The starting design is a 117-residue nanobody modelled against a DUF7448 domain-containing protein, with all three CDR loops resting on a surface made mostly of strands.

Target sequence: MEINKQDFEKVKDLLLYKKVIEWKEDYIILEDGTKVEVYCSDHDCCAWADGTFKNVELDAAITNVEYKVVKDNEWNEGRDTRESEAVLTLLHNQNVIAQNMVEADGGNGGYYYSVASLRIGNFELPILNA

Starting nanobody: QVQLVESGGGLVQSGDSLRLSCTASGRTLYLYRMGWYRQAPGKRRELVADIAYKGHTNYADSVKGRFTISRDNTKDTVYLQMNSLKPEDTAVYYCNAGLWLERGSYWGKGTQVTVSS

Here is the predicted structure of the unmutated complex.
Amino acid sequence: MEINKQDFEKVKDLLLYKKVIEWKEDYIILEDGTKVEVYCSDHDCCAWADGTFKNVELDAAITNVEYKVVKDNEWNEGRDTRESEAVLTLLHNQNVIAQNMVEADGGNGGYYYSVASLRIGNFELPILNA
Amino acid sequence: QVQLVESGGGLVQSGDSLRLSCTASGRTLYLYRMGWYRQAPGKRRELVADIAYKGHTNYADSVKGRFTISRDNTKDTVYLQMNSLKPEDTAVYYCNAGLWLERGSYWGKGTQVTVSS
Repeated sequence: MEINKQDFEKVKDLLLYKKVIEWKEDYIILEDGTKVEVYCSDHDCCAWADGTFKNVELDAAITNVEYKVVKDNEWNEGRDTRESEAVLTLLHNQNVIAQNMVEADGGNGGYYYSVASLRIGNFELPILNA
Repeated sequence: QVQLVESGGGLVQSGDSLRLSCTASGRTLYLYRMGWYRQAPGKRRELVADIAYKGHTNYADSVKGRFTISRDNTKDTVYLQMNSLKPEDTAVYYCNAGLWLERGSYWGKGTQVTVSS
């Protein structure tokens, strides 16, 4: 799932020039108290989605945001399902200061659906589906 | 660059239990799915169970209710608890692991599990 330009500019508006001051695998907290998370916002049956923060550096300001879809509903023969994978990257200049590893799974036989959504405070945006 | 080492295989009787372990080492940054496959003589390698980084599991129908997969992300280790073993579970069991953003996966050398009647 690609994020349209307008929605991505909103994501940047909410994140840029703020420091990350706390993190867990499920969320980060910005210096203004804003919580940022990726979670399963919708699913059917046995399908699932998730996001996990890694590589988090505290006390550096976000100066750029990147989003890259790596797999888009690719069939996995061994697991008998569709898989989607993406990474959200927060940068300070050229240095990575946080990543969220986003995944979505289509359930048994790939017949179901799931949605991973980015939530920034009160703003929510679907970013990956299977 | 990633090495997987299995342990826990052996010869047991029908109805017994075994616990397999697999530890990843090397460039293990961002392991995402880890799992177990098996291959019996004359058969194709098949998925037994896998587990996503956040704990979502998948099992082959033939092992549901008897086998349990779990992982310890702090140790880069995946476990397979195999209960109520049957002769048809006899196979070489291979650990498999994938990294975020990399296509393909890494395989262990395998550990033999033999279940006698």

Residues are numbered sequentially along each chain, not by an antibody scheme. In CDR1, Y30 lies against target K54, N55 and M101, while R33 pairs with target E83 and D105. CDR2 covers target W48 and T52 and meets several charged side chains. In CDR3, W100 and L101 sit over target M101 and V87, and R103 pairs with target E74. All structures and effects on binding are computed, not measured.

Is the binder's H56E variant predicted to strengthen or weaken binding to the target? It is predicted to weaken it greatly. In the starting design, H56 of CDR2 rests on target W48 and hydrogen-bonds to target D50. The variant cannot be placed reliably, so its contacts are unknown. A glutamate probably suits this spot poorly because it lacks a ring to lay against the tryptophan and brings negative charge toward an aspartate.

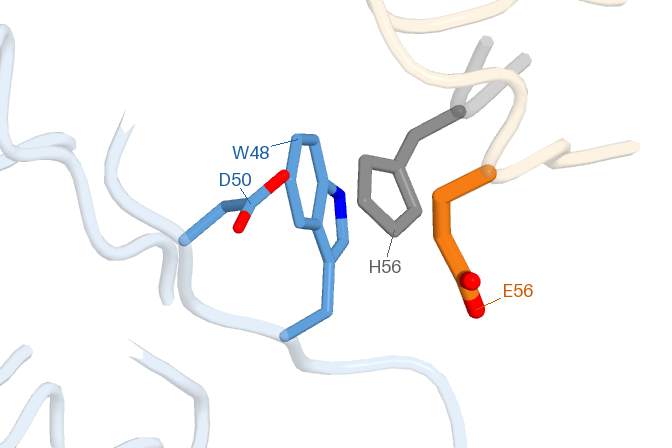
H56E is shown with target W48 and D50, with the old side chain gray, the new one orange and target residues blue. Only one of the repeated predictions is pictured each time, with dashes for its possible hydrogen bonds; only those that persist from model to model count as bonds in the text.

Does L29H/Y30M improve predicted binding, or is it a liability? It improves it, and the pair enters the baseline, the best design so far, on which each round builds. In CDR1, L29 has no consistent partner, whereas H29 grazes target K54 and N55. M30 keeps the tyrosine's contact with target M101 but gives up those with K54, N55 and Q99. Elsewhere, binder L101 gains target M101, while binder Y32 loses target E85 and binder R33 loses target W48. These shifts do not clearly explain the gain, and this round cannot credit either substitution alone.

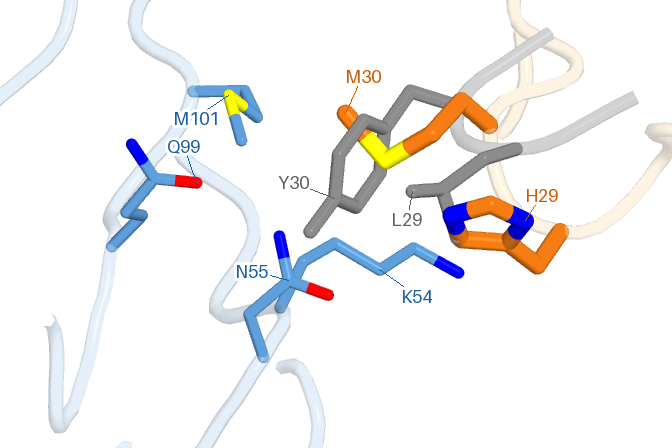
L29H/Y30M is shown with target K54, N55, Q99 and M101.

Is the computed effect of W100L on affinity positive, negative, or null? Strongly negative. The CDR3 tryptophan lies across target M101 and E103, and with leucine there the complex has no dependable arrangement. Both side chains are hydrophobic, which suggests that the breadth of the indole ring matters.

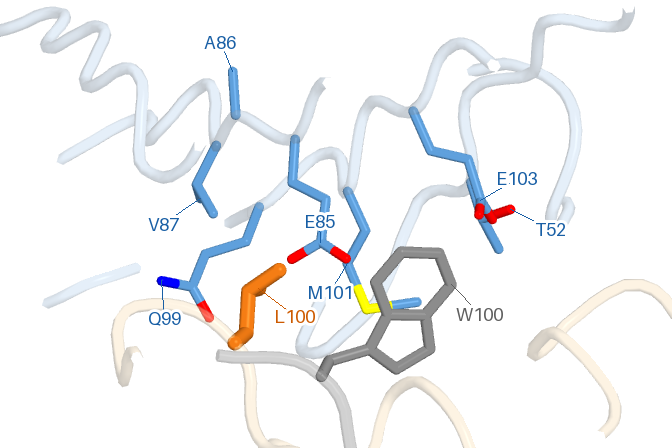
W100L is shown among target residues including T52, E85, M101 and E103.

Is L101F predicted to strengthen or weaken binding? It is predicted to weaken it. This CDR3 leucine sits against target V87 and M101, and phenylalanine keeps both while also reaching target V70. The contacts alone do not explain the loss, though a rigid ring may fit the patch less comfortably.

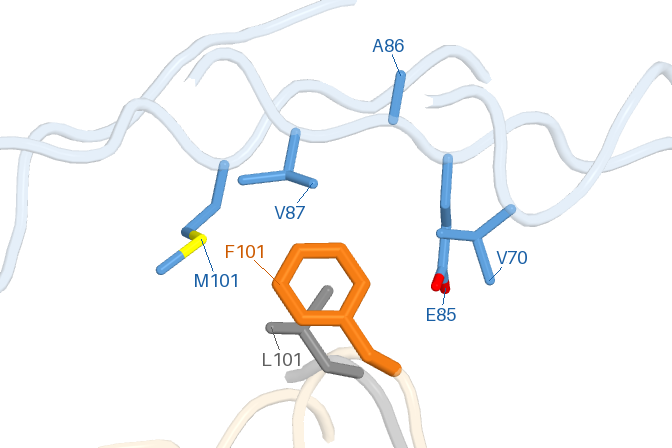
L101F is shown near target V70, V87 and M101.

Is G98K expected to improve binding, or to be a liability? It is expected to improve it, and K98 joins the baseline. The CDR3 glycine makes no lasting contact, and the lysine sits near target K71, a like charge that would not ordinarily help. The benefit may be indirect, since binder R33 gains a salt bridge with target E83 and binder W100 a hydrogen bond to target E103. Added positive charge may also suit this generally acidic target.

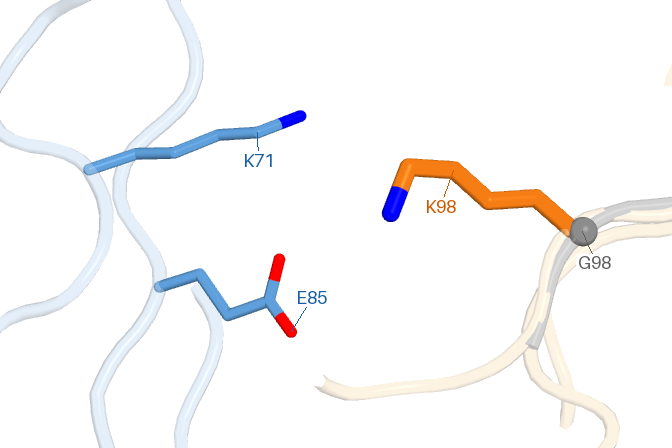
G98K is shown with target K71 and E85.

Is the predicted effect of Y53N on affinity positive, negative, or null? Negative, by a wide margin. Y53 in CDR2 lies against target E25, T52 and K54, hydrogen-bonding to the glutamate and the lysine. Asparagine only brushes those charged residues, and binder M30 loses target M101 while binder W100 loses its hydrogen bond to target E103. A short polar group apparently cannot replace the tyrosine's reach and flat surface.

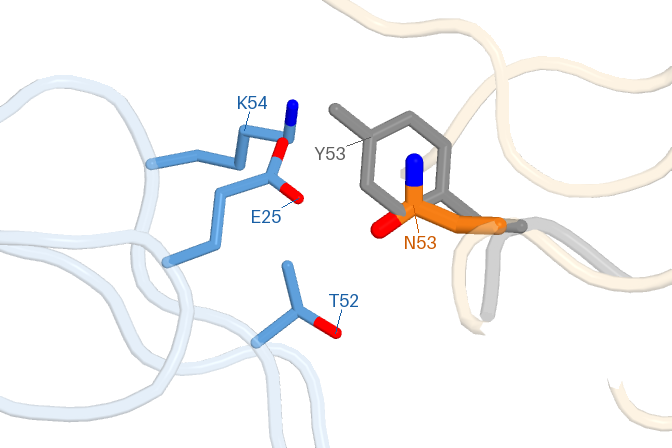
Y53N is shown with target E25, T52 and K54.

Is the binder's D50A variant predicted to bind more strongly or more weakly? Much more weakly. The CDR2 aspartate nestles against target R79 in a salt bridge, while alanine hardly reaches the arginine. Binder R33 picks up a salt bridge with target E103, and binder W100 loses its hydrogen bond there. Losing the charge pair with the arginine is the likeliest cost, so even an acidic target can call for an acidic partner locally.

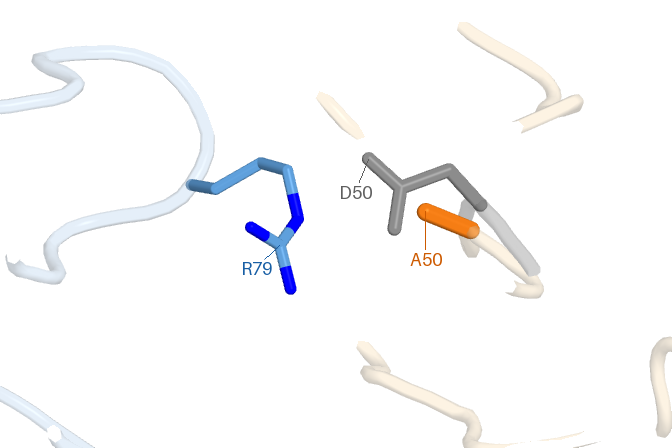
Binder D50A is shown beside target R79.

Does L101G improve modelled binding, or is it a liability? It is a liability. Glycine has no side chain to cover target V87 and M101, and it finds no other regular partner. The lost hydrophobic contact probably accounts for the result, perhaps along with a more flexible CDR3.

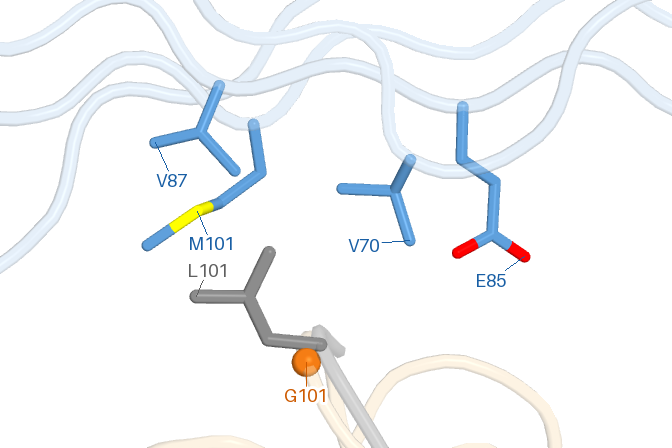
L101G is shown with target V70, E85, V87 and M101.

Is the expected effect of L101R on affinity positive, negative, or null? Sharply negative. Arginine still leans on target V87 but lacks the leucine's contact with target M101. It fares worse than glycine, which suggests that placing a charge on this nonpolar patch costs more than leaving the patch uncovered.

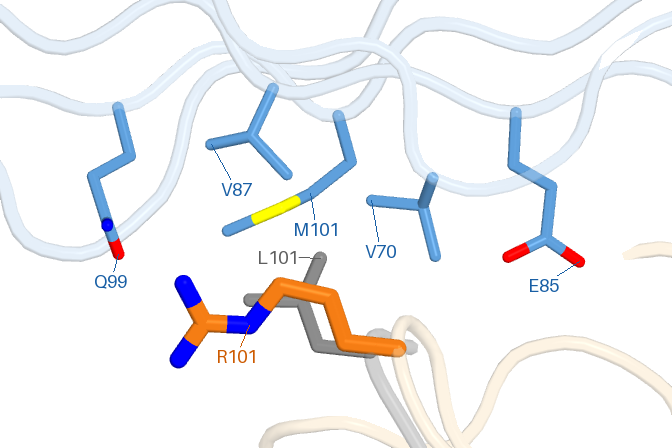
L101R is shown near target V70, E85, V87, Q99 and M101.

Is Y53D predicted to strengthen or weaken binding? It is predicted to weaken it severely. The tyrosine's contacts with target E25, T52 and K54 disappear, and the aspartate lies near the similarly charged target E103. Binder R33, A52 and W100 also lose contacts with target E83, W48 and T52, respectively. Repulsion may contribute, but neutral asparagine also does badly, so the missing ring is the more general explanation.

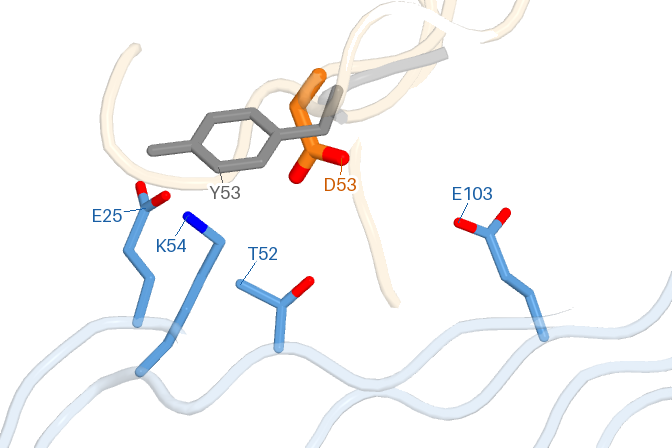
Y53D is shown with target E25, T52, K54 and E103.

Does M30V help predicted binding, or is it a liability? It is a liability. In the current baseline the methionine touches target K54 and M101, whereas valine holds on to neither. Binder H29 and W100 lose contacts with target K54, W100 trades its hydrogen bond to target E103 for simple packing, and framework L47 gains target G78. The branched valine seems too short for the gap.

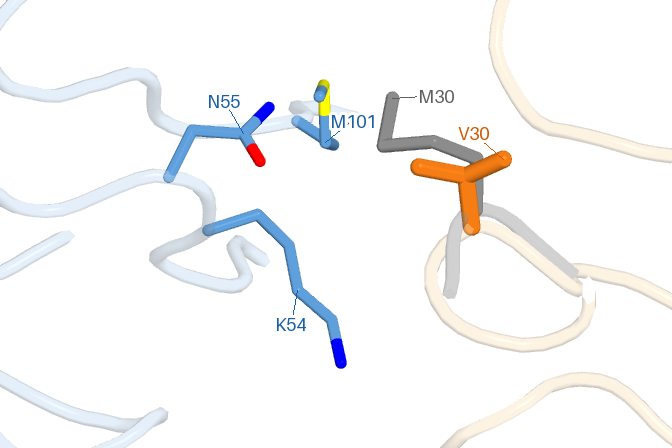
M30V is shown with target K54, N55 and M101.

Is the computed effect of D50T/Y53D on affinity positive, negative, or null? Heavily negative. Threonine scarcely meets target R79 and cannot form the salt bridge, while binder D53 again gives up the tyrosine's contacts and sits near target E103. Binder W100 also shifts, losing target T52. Y53D alone is already very damaging, so the threonine's share cannot be judged.

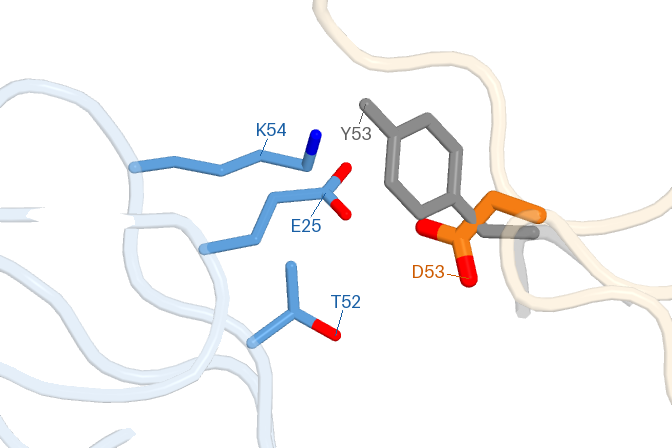
The Y53D substitution is shown beside target E25, T52 and K54.

Is the N58K variant predicted to strengthen or weaken binding? It is predicted to strengthen it, and it becomes the baseline. The CDR2 asparagine hydrogen-bonds to the backbone of target R79. Lysine preserves that bond, lies along the same residue and adds a hydrogen bond to target N108. Its length plausibly lets it extend the interface without sacrificing the existing contact.

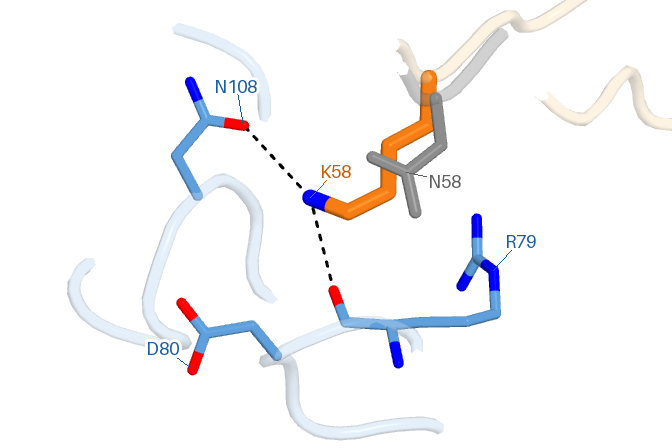
N58K is shown with target R79, D80 and N108.

Does H29L, which restores the original residue, improve predicted binding, or is it a liability? It is a major liability. The backbone of binder H29 now hydrogen-bonds to target K54, whereas leucine merely skims target N55. New contacts from binder Y32 to target E103 and from binder Y53 to target K54 do not compensate. Because the lost bond comes from the backbone, histidine may act by shaping CDR1. This round isolates its value, at least in the present baseline.

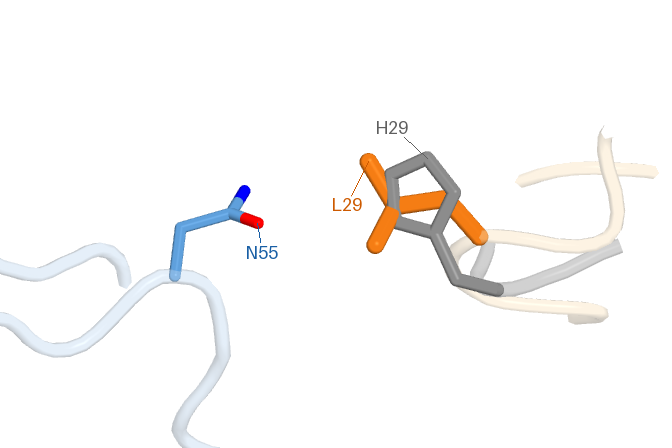
H29L is shown beside target N55.

Is the modelled effect of the binder's K54Y/H56L on affinity positive, negative, or null? Strongly negative. In the baseline, binder K54 forms salt bridges with target D26 and D50, touches T52 and hydrogen-bonds to the G51 backbone, while binder H56 engages target W48 and D50. The variant yields no trustworthy placement. Removing the polar partners of this acidic patch is a likely cause, though the two substitutions cannot be separated.

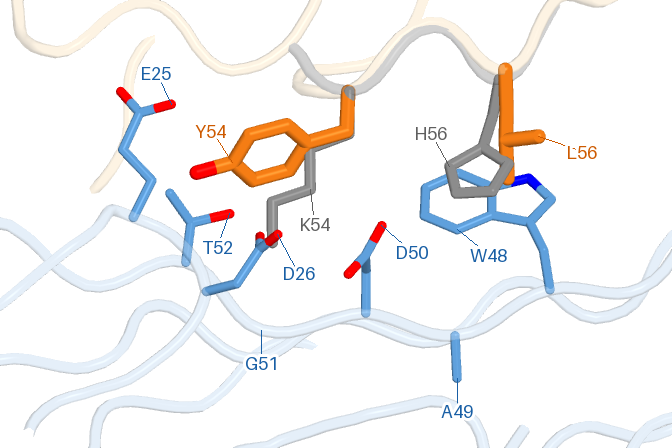
K54Y/H56L is laid onto the earlier design's pose, near target D26, W48, D50, G51 and T52.

Is Y32K predicted to strengthen or weaken binding? It is predicted to strengthen it, and K32 is kept. In the baseline, this CDR1 tyrosine rests on target W48 and E103. Lysine retains the E103 contact and forms a salt bridge with target E85, despite the nearby positive charge of target K71. The backbone of binder L101 also gains a hydrogen bond to E85. These additions appear to outweigh the salt bridges lost between binder K54 and target D50, and between binder K98 and target E85, a pairing present in the preceding baseline.

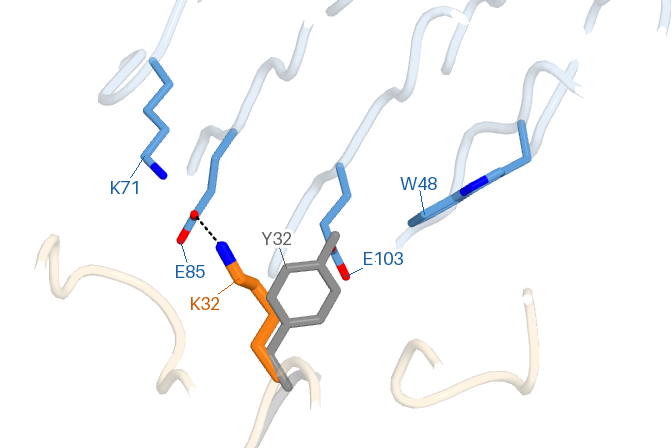
Y32K is shown with target W48, K71, E85 and E103.

The best design overall carries L29H/Y30M/Y32K/N58K/G98K. It is predicted to bind far better than the starting nanobody, and its interface is modelled with confidence.

Final nanobody: QVQLVESGGGLVQSGDSLRLSCTASGRTHMLKRMGWYRQAPGKRRELVADIAYKGHTKYADSVKGRFTISRDNTKDTVYLQMNSLKPEDTAVYYCNAKLWLERGSYWGKGTQVTVSS

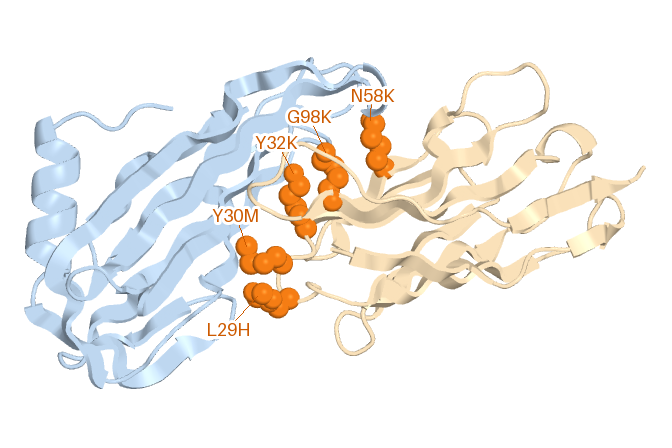
The whole final complex is shown with the target pale blue, the binder pale orange and the side chains that differ from the start as orange spheres.

The predictions favor a binder that keeps large aromatics at positions 53 and 100: tyrosine against target E25, T52 and K54, and tryptophan across target M101 and E103. In CDR2 they favor matched polar partners, with binder D50 facing target R79, binder H56 meeting target W48 and D50, and probably binder K54 beside target D26, although that lysine is never changed alone. Around target V87 and M101, leucine does best at binder position 101, and methionine beats valine at 30, with histidine next door at 29.

Lysines are favored at binder positions 32, where one pairs with target E85, 58, where one reaches target R79 and N108, and 98, where the reason is less clear. The predictions argue against shrinking the key aromatics, placing acids at 53 or 56, removing the acid at 50, returning to leucine at 29, or putting a ring, a positive charge or a glycine at 101.